User: The target is a bacterial ABC transporter ATP-binding protein: MRQRAALIRTLVLKPELLLLDEPFSALDYQTRLNTANDIGNIIKKEHKTAILVTHDISEAVSLGSQVVVLTRRPATVKRVIPVQFPSGLTPLERRNTPEFKTYFNLIWKELTEHA

The starting binder is a nanobody: QVQLVESGGGPVEAGGSLRLSCAASGRTSDILLSAWFRQAPGKEREFLSVLDWEFYPFSIADSVKGRFTMSRDPAKITVYLQMNGLKPEDTAVYYCAARRGSYYRGIRRPSGYDDWGQGTQVTVSS

The predicted pose of the binder on its target:
Amino acid sequence: MRQRAALIRTLVLKPELLLLDEPFSALDYQTRLNTANDIGNIIKKEHKTAILVTHDISEAVSLGSQVVVLTRRPATVKRVIPVQFPSGLTPLERRNTPEFKTYFNLIWKELTEHA
Amino acid sequence: QVQLVESGGGPVEAGGSLRLSCAASGRTSDILLSAWFRQAPGKEREFLSVLDWEFYPFSIADSVKGRFTMSRDPAKITVYLQMNGLKPEDTAVYYCAARRGSYYRGIRRPSGYDDWGQGTQVTVSS
């Protein structure tokens, strides 16, 4: 609740660039899905640019237009994966597309196989 | 919090096949990843495979690619390791492990897993 309200306030007051550092990590699964969906929709509606830092592949694919996979040490860009879905999909709706699984598996391979 | 029980090990002749099972019980809704490791005598635990429970991608270690396959049954909350073309070098105790949470780091290391089974012995004879 407080984290969601703080994110919404930040969106209204600073329109140029938003840094979201593990914004959903303290939430239970269902609340996390709903909050991510709401924040994603607001960012899109307000035409904001955001950088999301997350450990969750599904959040990255649901919310992102690009997913940047980093190396472990030192953290450098390993791969940039553009994420494209049919227009008009919410973050929750993205989860139910065949494209979602394709992107999930691609990022999965980058994180689990040899560099 | 999560109990893991491996089964399906035993003696097998070289070239043979075995299917290992790992049944999970307890608070299984928290499981993000399931993995197979093995430990040969005098060696450290070796990563074999890992599976994500959301969309079922899996990864297989290069040393066993083409011979081993990982799968799952969501209704039984069980993962499997199908092992074909077994060699004496595959003789080891095989362990099932589970990771809770949302982190996809350290998944090839034993320290990356929260819960472990007791192991099942696989012995491959010439």
């Amino acid at each position: 609740m407080r984290q969601r309200a703080a994110l919404i306030r930040t969106l209204v007051l600073k329109p140029e660039l938003l840094l979201l550092d593990e914004p959903f990590s303290a939430l239970d699964y269902q609340t996390r899905l709903n909050t991510a969906n709401d924040i994603g929709n607001i960012i899109k509606k307000e035409h904001k640019t955001a950088i999301l830092v997350t450990h969750d592949i599904s959040e990255a694919v649901s919310l992102g237009s690009q997913v940047v996979v980093l190396t472990r040490r030192p953290a450098t860009v390993k791969r940039v994966i553009p994420v494209q879905f049919p227009s008009g999909l919410t973050p929750l709706e993205r989860r139910n597309t065949p494209e979602f699984k394709t992107y999930f598996n691609l990022i999965w391979k980058e994180l689990t196989e040899h560099a | 919090q999560v109990q893991l029980v491996e089964s399906g090990g035993g003696p097998v002749e070289a070239g043979g096949s075995l299917r290992l099972s790992c049944a999970a019980s307890g608070r299984t809704s928290d499981i993000l990843l399931s993995a197979w490791f093995r430990q040969a005598p005098g060696k450290e635990r070796e990563f074999l495979s890992v599976l994500d429970w959301e969309f079922y991608p899996f990864s297989i270690a290069d040393s066993v690619k083409g011979r081993f396959t990982m799968s799952r049954d969501p209704a039984k909350i069980t993962v499997y390791l199908q092992m074909n073309g077994l060699k004496p070098e595959d003789t080891a105790v095989y362990y099932c492990a589970a990771r809770r949470g949302s982190y996809y780091r350290g998944i090839r290391r034993p320290s990356g897993y929260d819960d472990w089974g007791q192991g099942t012995q696989v012995t491959v004879s010439s």

How does it sit on the target?

Advisor: Its CDR2 and CDR3 loops meet a largely helical surface. With each chain numbered sequentially, not by an antibody scheme, binder L33, V50, D52, P57 and Y104 gather around target W108, while binder F55 lies against target F100, K101 and F104. All structures and outcomes here are computed, not measured.

User: Call the best design so far the reference. Binder D52 touches target F104 and W108, and binder R108 hydrogen-bonds to target T112's backbone. With D to F at position 52 and R to Q at position 108, does the binder hold on any differently?

Advisor: Yes, it is predicted to lose hold, so the starting design stays. No reliable pose emerges to show which change is responsible.

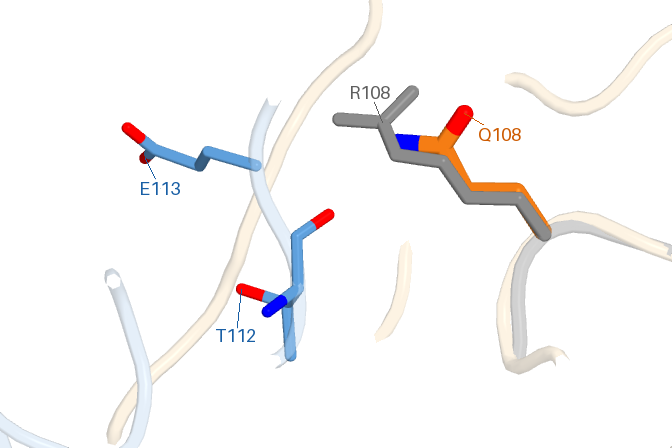
R to Q at position 108, overlaid on the earlier pose near target T112 and E113, with the old side chain gray, the new orange and target residues blue. Throughout, dashed lines are the polar contacts of just the one model drawn; the text goes by what most predictions agree on, which may be fewer bonds.

User: Binder Y103 rests against target H55. Is Y to N at position 103 good or bad news for binding?

Advisor: Good news, by prediction, and this becomes the reference. N103 still meets target H55, while binder P57, Y104 and I107 gain contacts with target N105, F104 and W108, respectively. The smaller residue may let the loops settle closer.

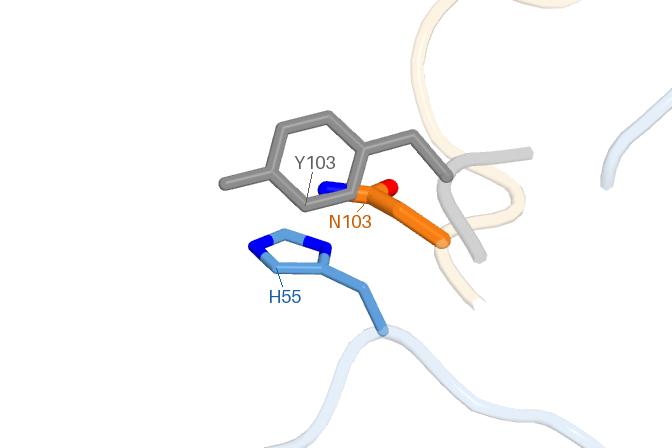
Y to N at position 103, beside target H55.

User: Consider D to E at position 52, which touches target F104 and W108, with R to M at position 108, which bonds to target T112's backbone. Do they raise, lower or preserve binding?

Advisor: They preserve predicted binding, and the reference stays. E52 keeps both aromatic contacts, and M108 leans on target T112, suggesting that the backbone bond is replaceable.

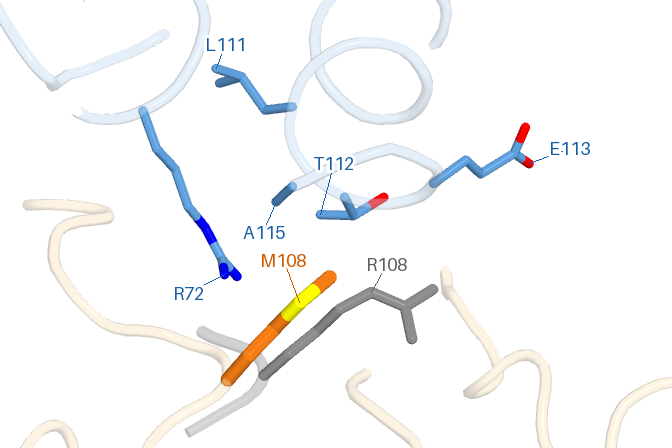
R to M at position 108, near target L111, T112 and E113.

User: Binder S102 hydrogen-bonds to target R32, and binder R108 to target T112. Compare the reference with S to L at position 102 plus R to K at position 108: which binds more tightly?

Advisor: The reference, as modelled. L102 touches target R32 without the hydrogen bond, while K108 keeps its backbone bond. The contacts don't settle which change is costly.

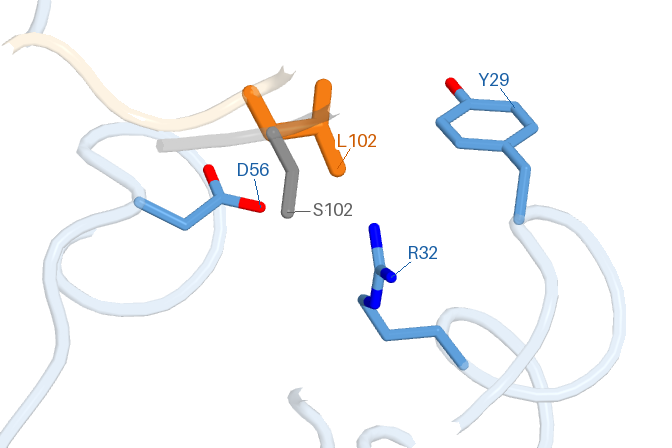
S to L at position 102, near target Y29, R32 and D56.

User: Binder E54 forms a salt bridge with target R95, and binder S59 hydrogen-bonds to target W108 and T112. Does a variant with E to S at position 54 and S to I at position 59 retain, exceed or fall short of the reference's binding?

Advisor: It falls far short in the prediction, with no dependable pose. Losing a charge and a hydroxyl together may strip away polar anchors.

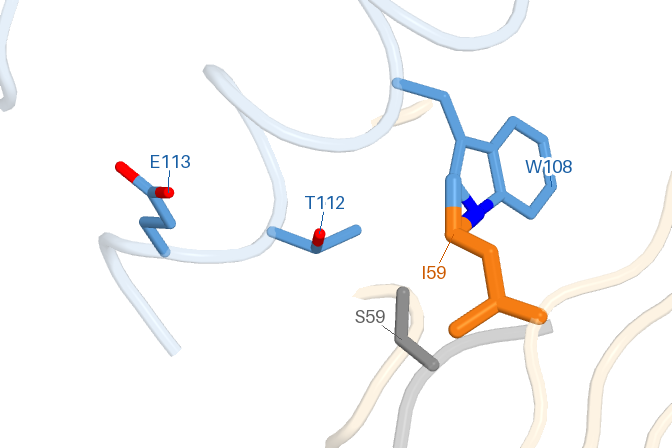
S to I at position 59, near target W108, T112 and E113.

User: Binder D52 sits against target F104 and W108. If we swap in D to L at position 52 alone, does the hold change?

Advisor: Yes, the predicted hold is far weaker, and the binder's placement is uncertain. Leucine's branched, nonpolar end may fit poorly here despite the aromatic neighbours.

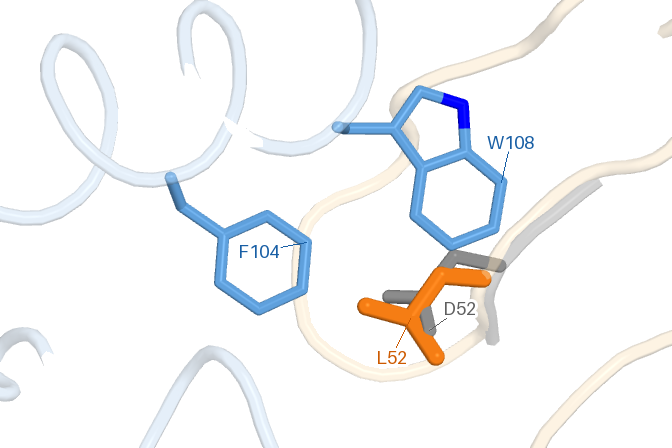
D to L at position 52, beside target F104 and W108.

User: Binder F55 contacts target F100 and F104, and binder I107 contacts target W108 and T112. Are F to S at position 55 and I to N at position 107 good or bad news?

Advisor: Very bad news for predicted binding, with no trustworthy pose. Both replace hydrophobic packing groups with polar ones, a likely cost that cannot be divided between them.

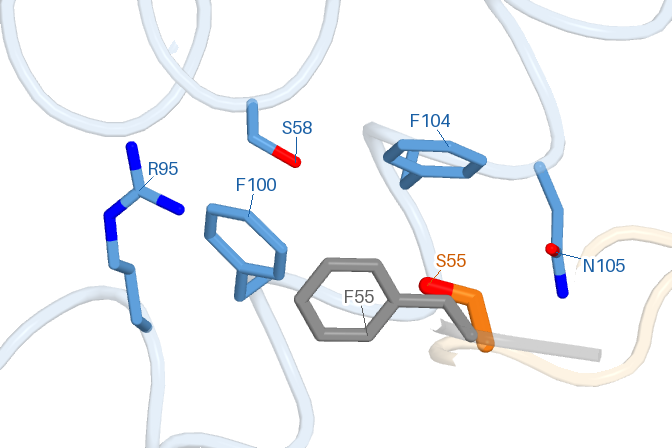
F to S at position 55, near target F100 and F104.

User: Consider S to R at position 59, where serine hydrogen-bonds to target W108 and T112. Does it raise, lower or preserve binding?

Advisor: It raises predicted binding and is carried forward. R59 lies along target W108, T112 and E113, bonding to T112's side chain and the backbones of K109 and T112. Its reach probably helps, though other contacts shift too: binder S102 switches its hydrogen bond from target R32 to H55.

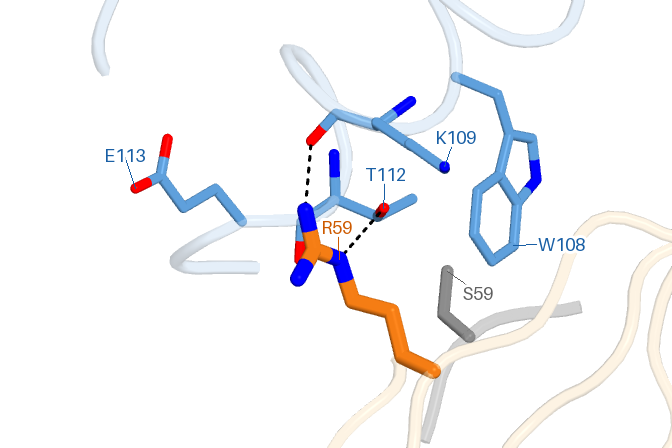
S to R at position 59, near target W108, K109, T112 and E113.

User: Binder D52 touches target F104 and now hydrogen-bonds to W108, while binder R105 has no steady partner. Which binds more tightly, the reference or D to A at position 52 with R to N at position 105?

Advisor: The variant is predicted to, and both changes are kept. A52 touches target W108, and binder N105 packs against and hydrogen-bonds to target R72. Removing a positive charge near that arginine could help, as could removing an acid beside the aromatic rings.

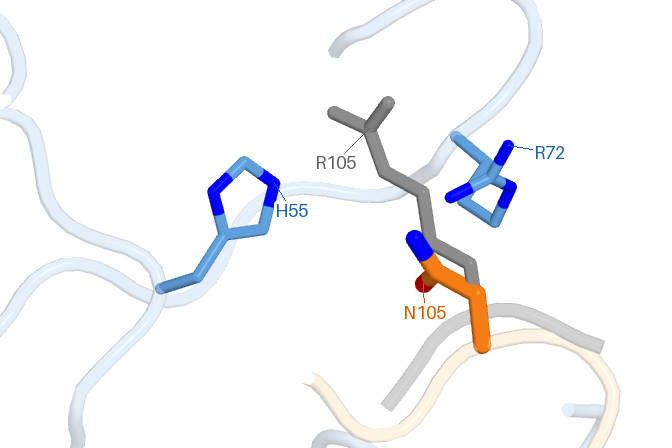
R to N at position 105, near target H55 and R72.

User: Binder F58 makes a backbone hydrogen bond to target K109. Does F to Y at position 58 retain, exceed or fall short of the reference's binding?

Advisor: It retains it in the model and is not adopted. Y58 only grazes target W108 and K109, so the added hydroxyl seems to offer little.

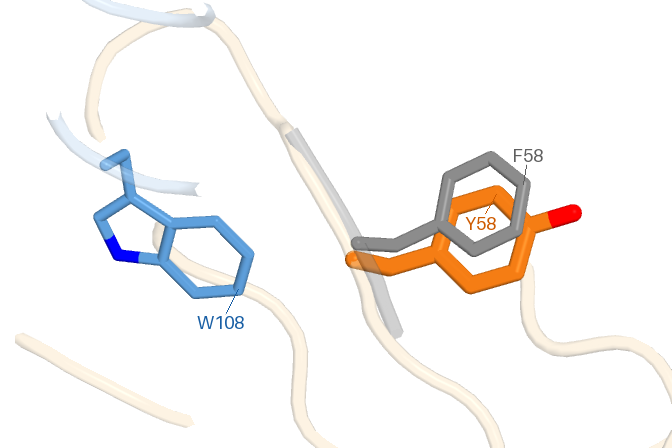
F to Y at position 58, near target W108.

User: Binder E54 hydrogen-bonds to target S58 and touches F104. With E to F at position 54, does the binder hold on differently?

Advisor: Yes, it is expected to lose much of its hold. F54 still touches target F104, but the S58 bond disappears, as does binder F58's bond to target K109. A ring probably cannot replace an acid near target S58 and R95.

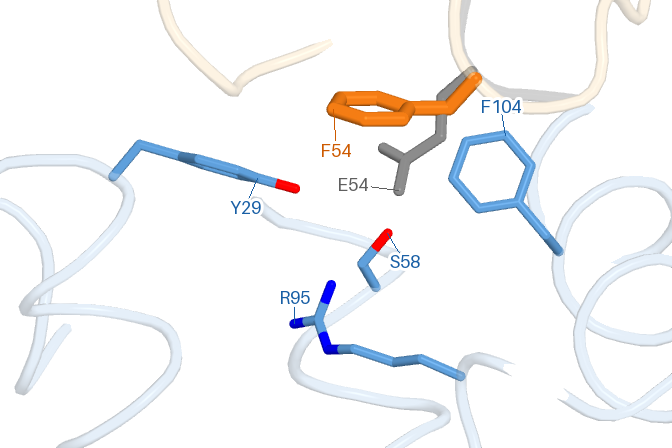
E to F at position 54, near target S58, R95 and F104.

User: Binder E54 meets target S58 and F104, and binder N103 just brushes target H55. Are E to Y at position 54 and N to W at position 103 good or bad news?

Advisor: Very bad news for computed binding, and no clear pose results. That fits a need for glutamate at 54, although the bulky tryptophan may contribute.

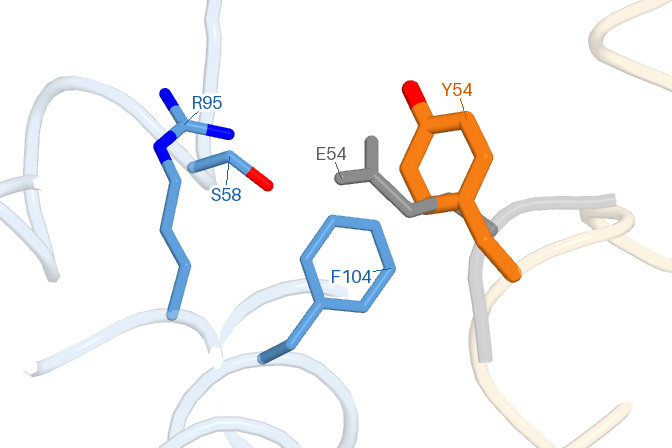
E to Y at position 54, overlaid on the earlier pose near target S58, R95 and F104.

User: Binder P57 touches target F104, N105 and W108, and binder Y104 touches target I57 and W108. Consider P to L at position 57 with Y to L at position 104. Is binding raised, lowered or preserved?

Advisor: It is sharply lowered in the prediction, leaving the pose unresolved. Proline's rigidity, tyrosine's broad ring or both may be needed around target W108.

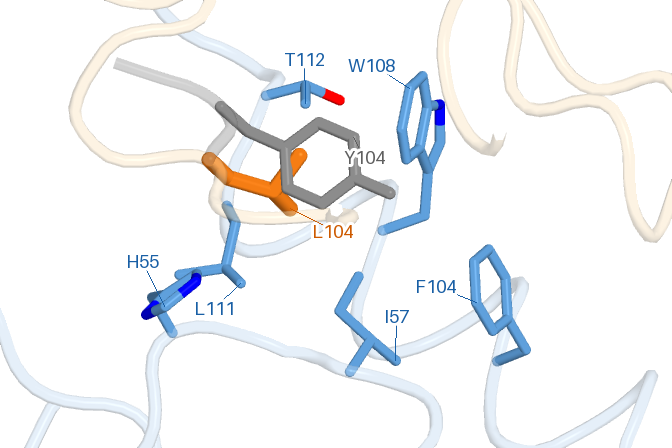
Y to L at position 104, near target H55, I57, F104 and W108.

User: Binder R59 engages target W108, K109, T112 and E113, and binder N105 bonds to target R72. Compare R to S at position 59 plus N to L at position 105 with the reference: which binds more tightly?

Advisor: The variant, by prediction, and it becomes the reference. S59 only skims target W108 and T112, but L105 nestles against target H55 and L111. Binder Y104 gains a backbone-to-backbone bond with target H55, and binder S102 gains contact with target D56. Better CDR3 packing plausibly outweighs the arginine's lost contacts, though neither change is isolated.

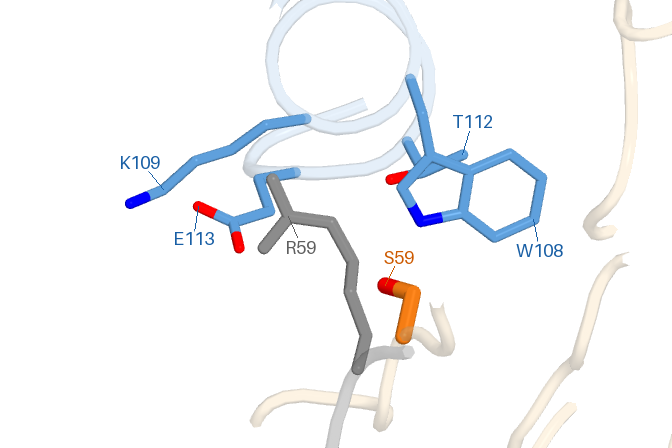
R to S at position 59, near target W108, K109, T112 and E113.

User: Binder A52 touches target W108. Does A to L at position 52 retain, exceed or fall short of the reference's binding?

Advisor: It falls far short as modelled, without a credible pose. Leucine again fares badly here, suggesting little room for hydrophobic bulk.

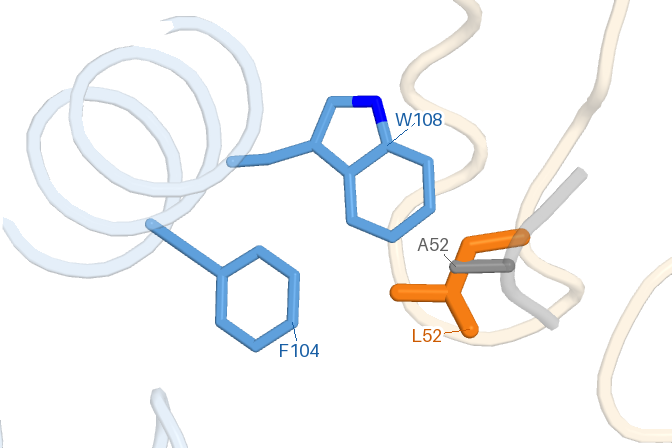
A to L at position 52, beside target F104 and W108.

User: Binder Y104 contacts target D56, I57, F104 and W108, and shares a backbone bond with target H55. Does Y to T at position 104 alter the hold?

Advisor: Yes, the predicted hold drops greatly. T104 keeps the backbone bond and the target W108 contact but loses the other three, and binder L105 leaves target L111. Gains elsewhere, including binder E54's salt bridge to target R95, apparently cannot make up for the ring.

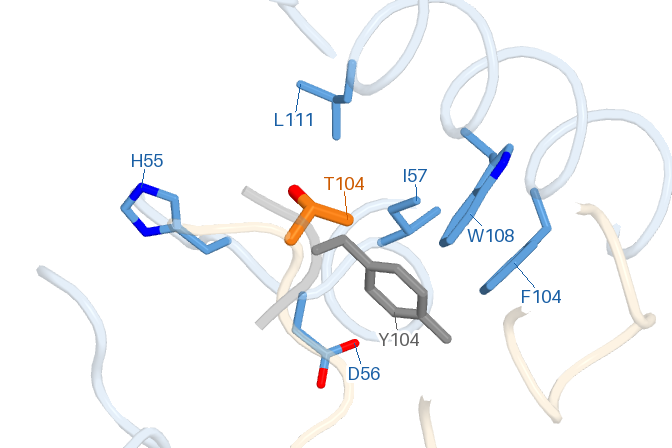
Y to T at position 104, near target H55, D56, I57, F104 and W108.

User: Binder S102 hydrogen-bonds to target R32 and H55 and touches D56. Is S to F at position 102 good or bad news?

Advisor: Neither, by prediction, so serine stays. F102 lies against target Y29, R32 and D56, and that packing may offset the lost hydrogen bonds.

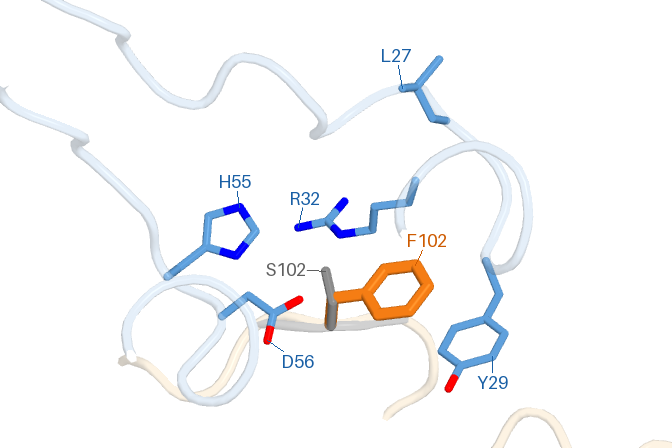
S to F at position 102, near target Y29, R32, H55 and D56.

User: Binder S102 has those same contacts, and binder N103 touches target H55. Consider S to Y at position 102 with N to H at position 103. Do they raise, lower or preserve binding?

Advisor: They lower predicted binding greatly. Y102 touches only target R32, and H103 stays on target H55. Binder Y104 and L105 lose target D56 and L111, respectively, so two larger neighbours may displace the loop.

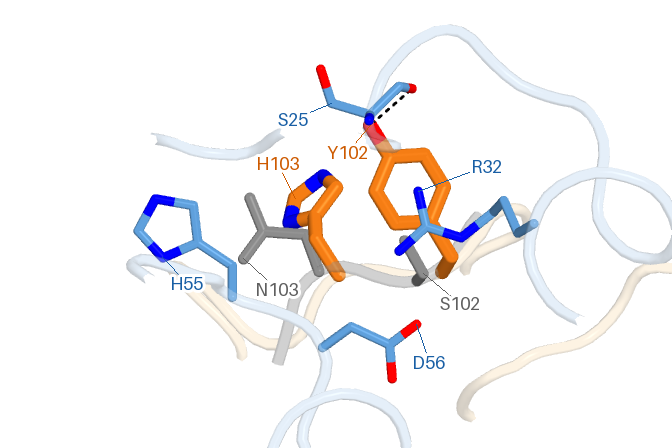
S to Y at position 102 and N to H at position 103, near target R32, H55 and D56.

User: Which design is best overall?

Advisor: The one carrying D to A at position 52, Y to N at position 103 and R to L at position 105, with serine restored at 59. It has a confidently modelled interface and is predicted to bind far better than the start.

Its sequence is: QVQLVESGGGPVEAGGSLRLSCAASGRTSDILLSAWFRQAPGKEREFLSVLAWEFYPFSIADSVKGRFTMSRDPAKITVYLQMNGLKPEDTAVYYCAARRGSNYLGIRRPSGYDDWGQGTQVTVSS

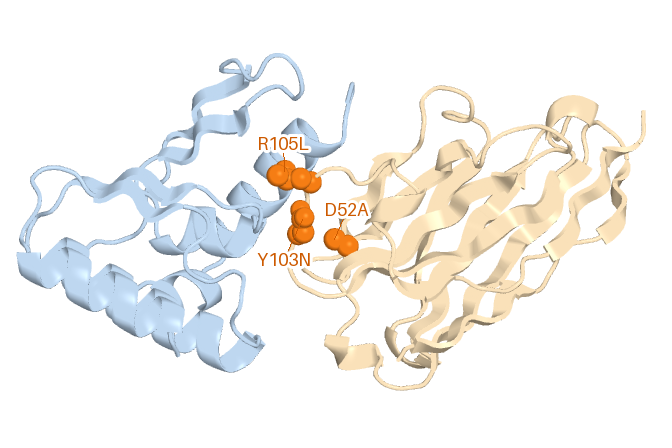
The final complex, with the target pale blue, the binder pale orange and side chains that differ from the start as orange spheres.

User: What does this target want from a binder?

Advisor: The predictions favor close packing around target F104 and W108, supplied by binder L33, V50, A52, F55, P57 and Y104. Single changes make the clearest case for a broad aromatic ring at binder 104 and an acid at 54, near target S58 and R95. Support for keeping binder F55, P57 and I107 comes only from paired changes.

Beside target H55, they favor a compact asparagine at binder 103 and, less certainly, a leucine at 105 that reaches target L111. Binder 59 accepts serine or arginine, both able to hydrogen-bond, while 58 tolerates tyrosine and 102 phenylalanine. Position 52 accommodates alanine or an acid.

They argue against leucine, and probably phenylalanine, at 52, aromatic rings at 54, shrinking 104, and enlarging 102 and 103 together.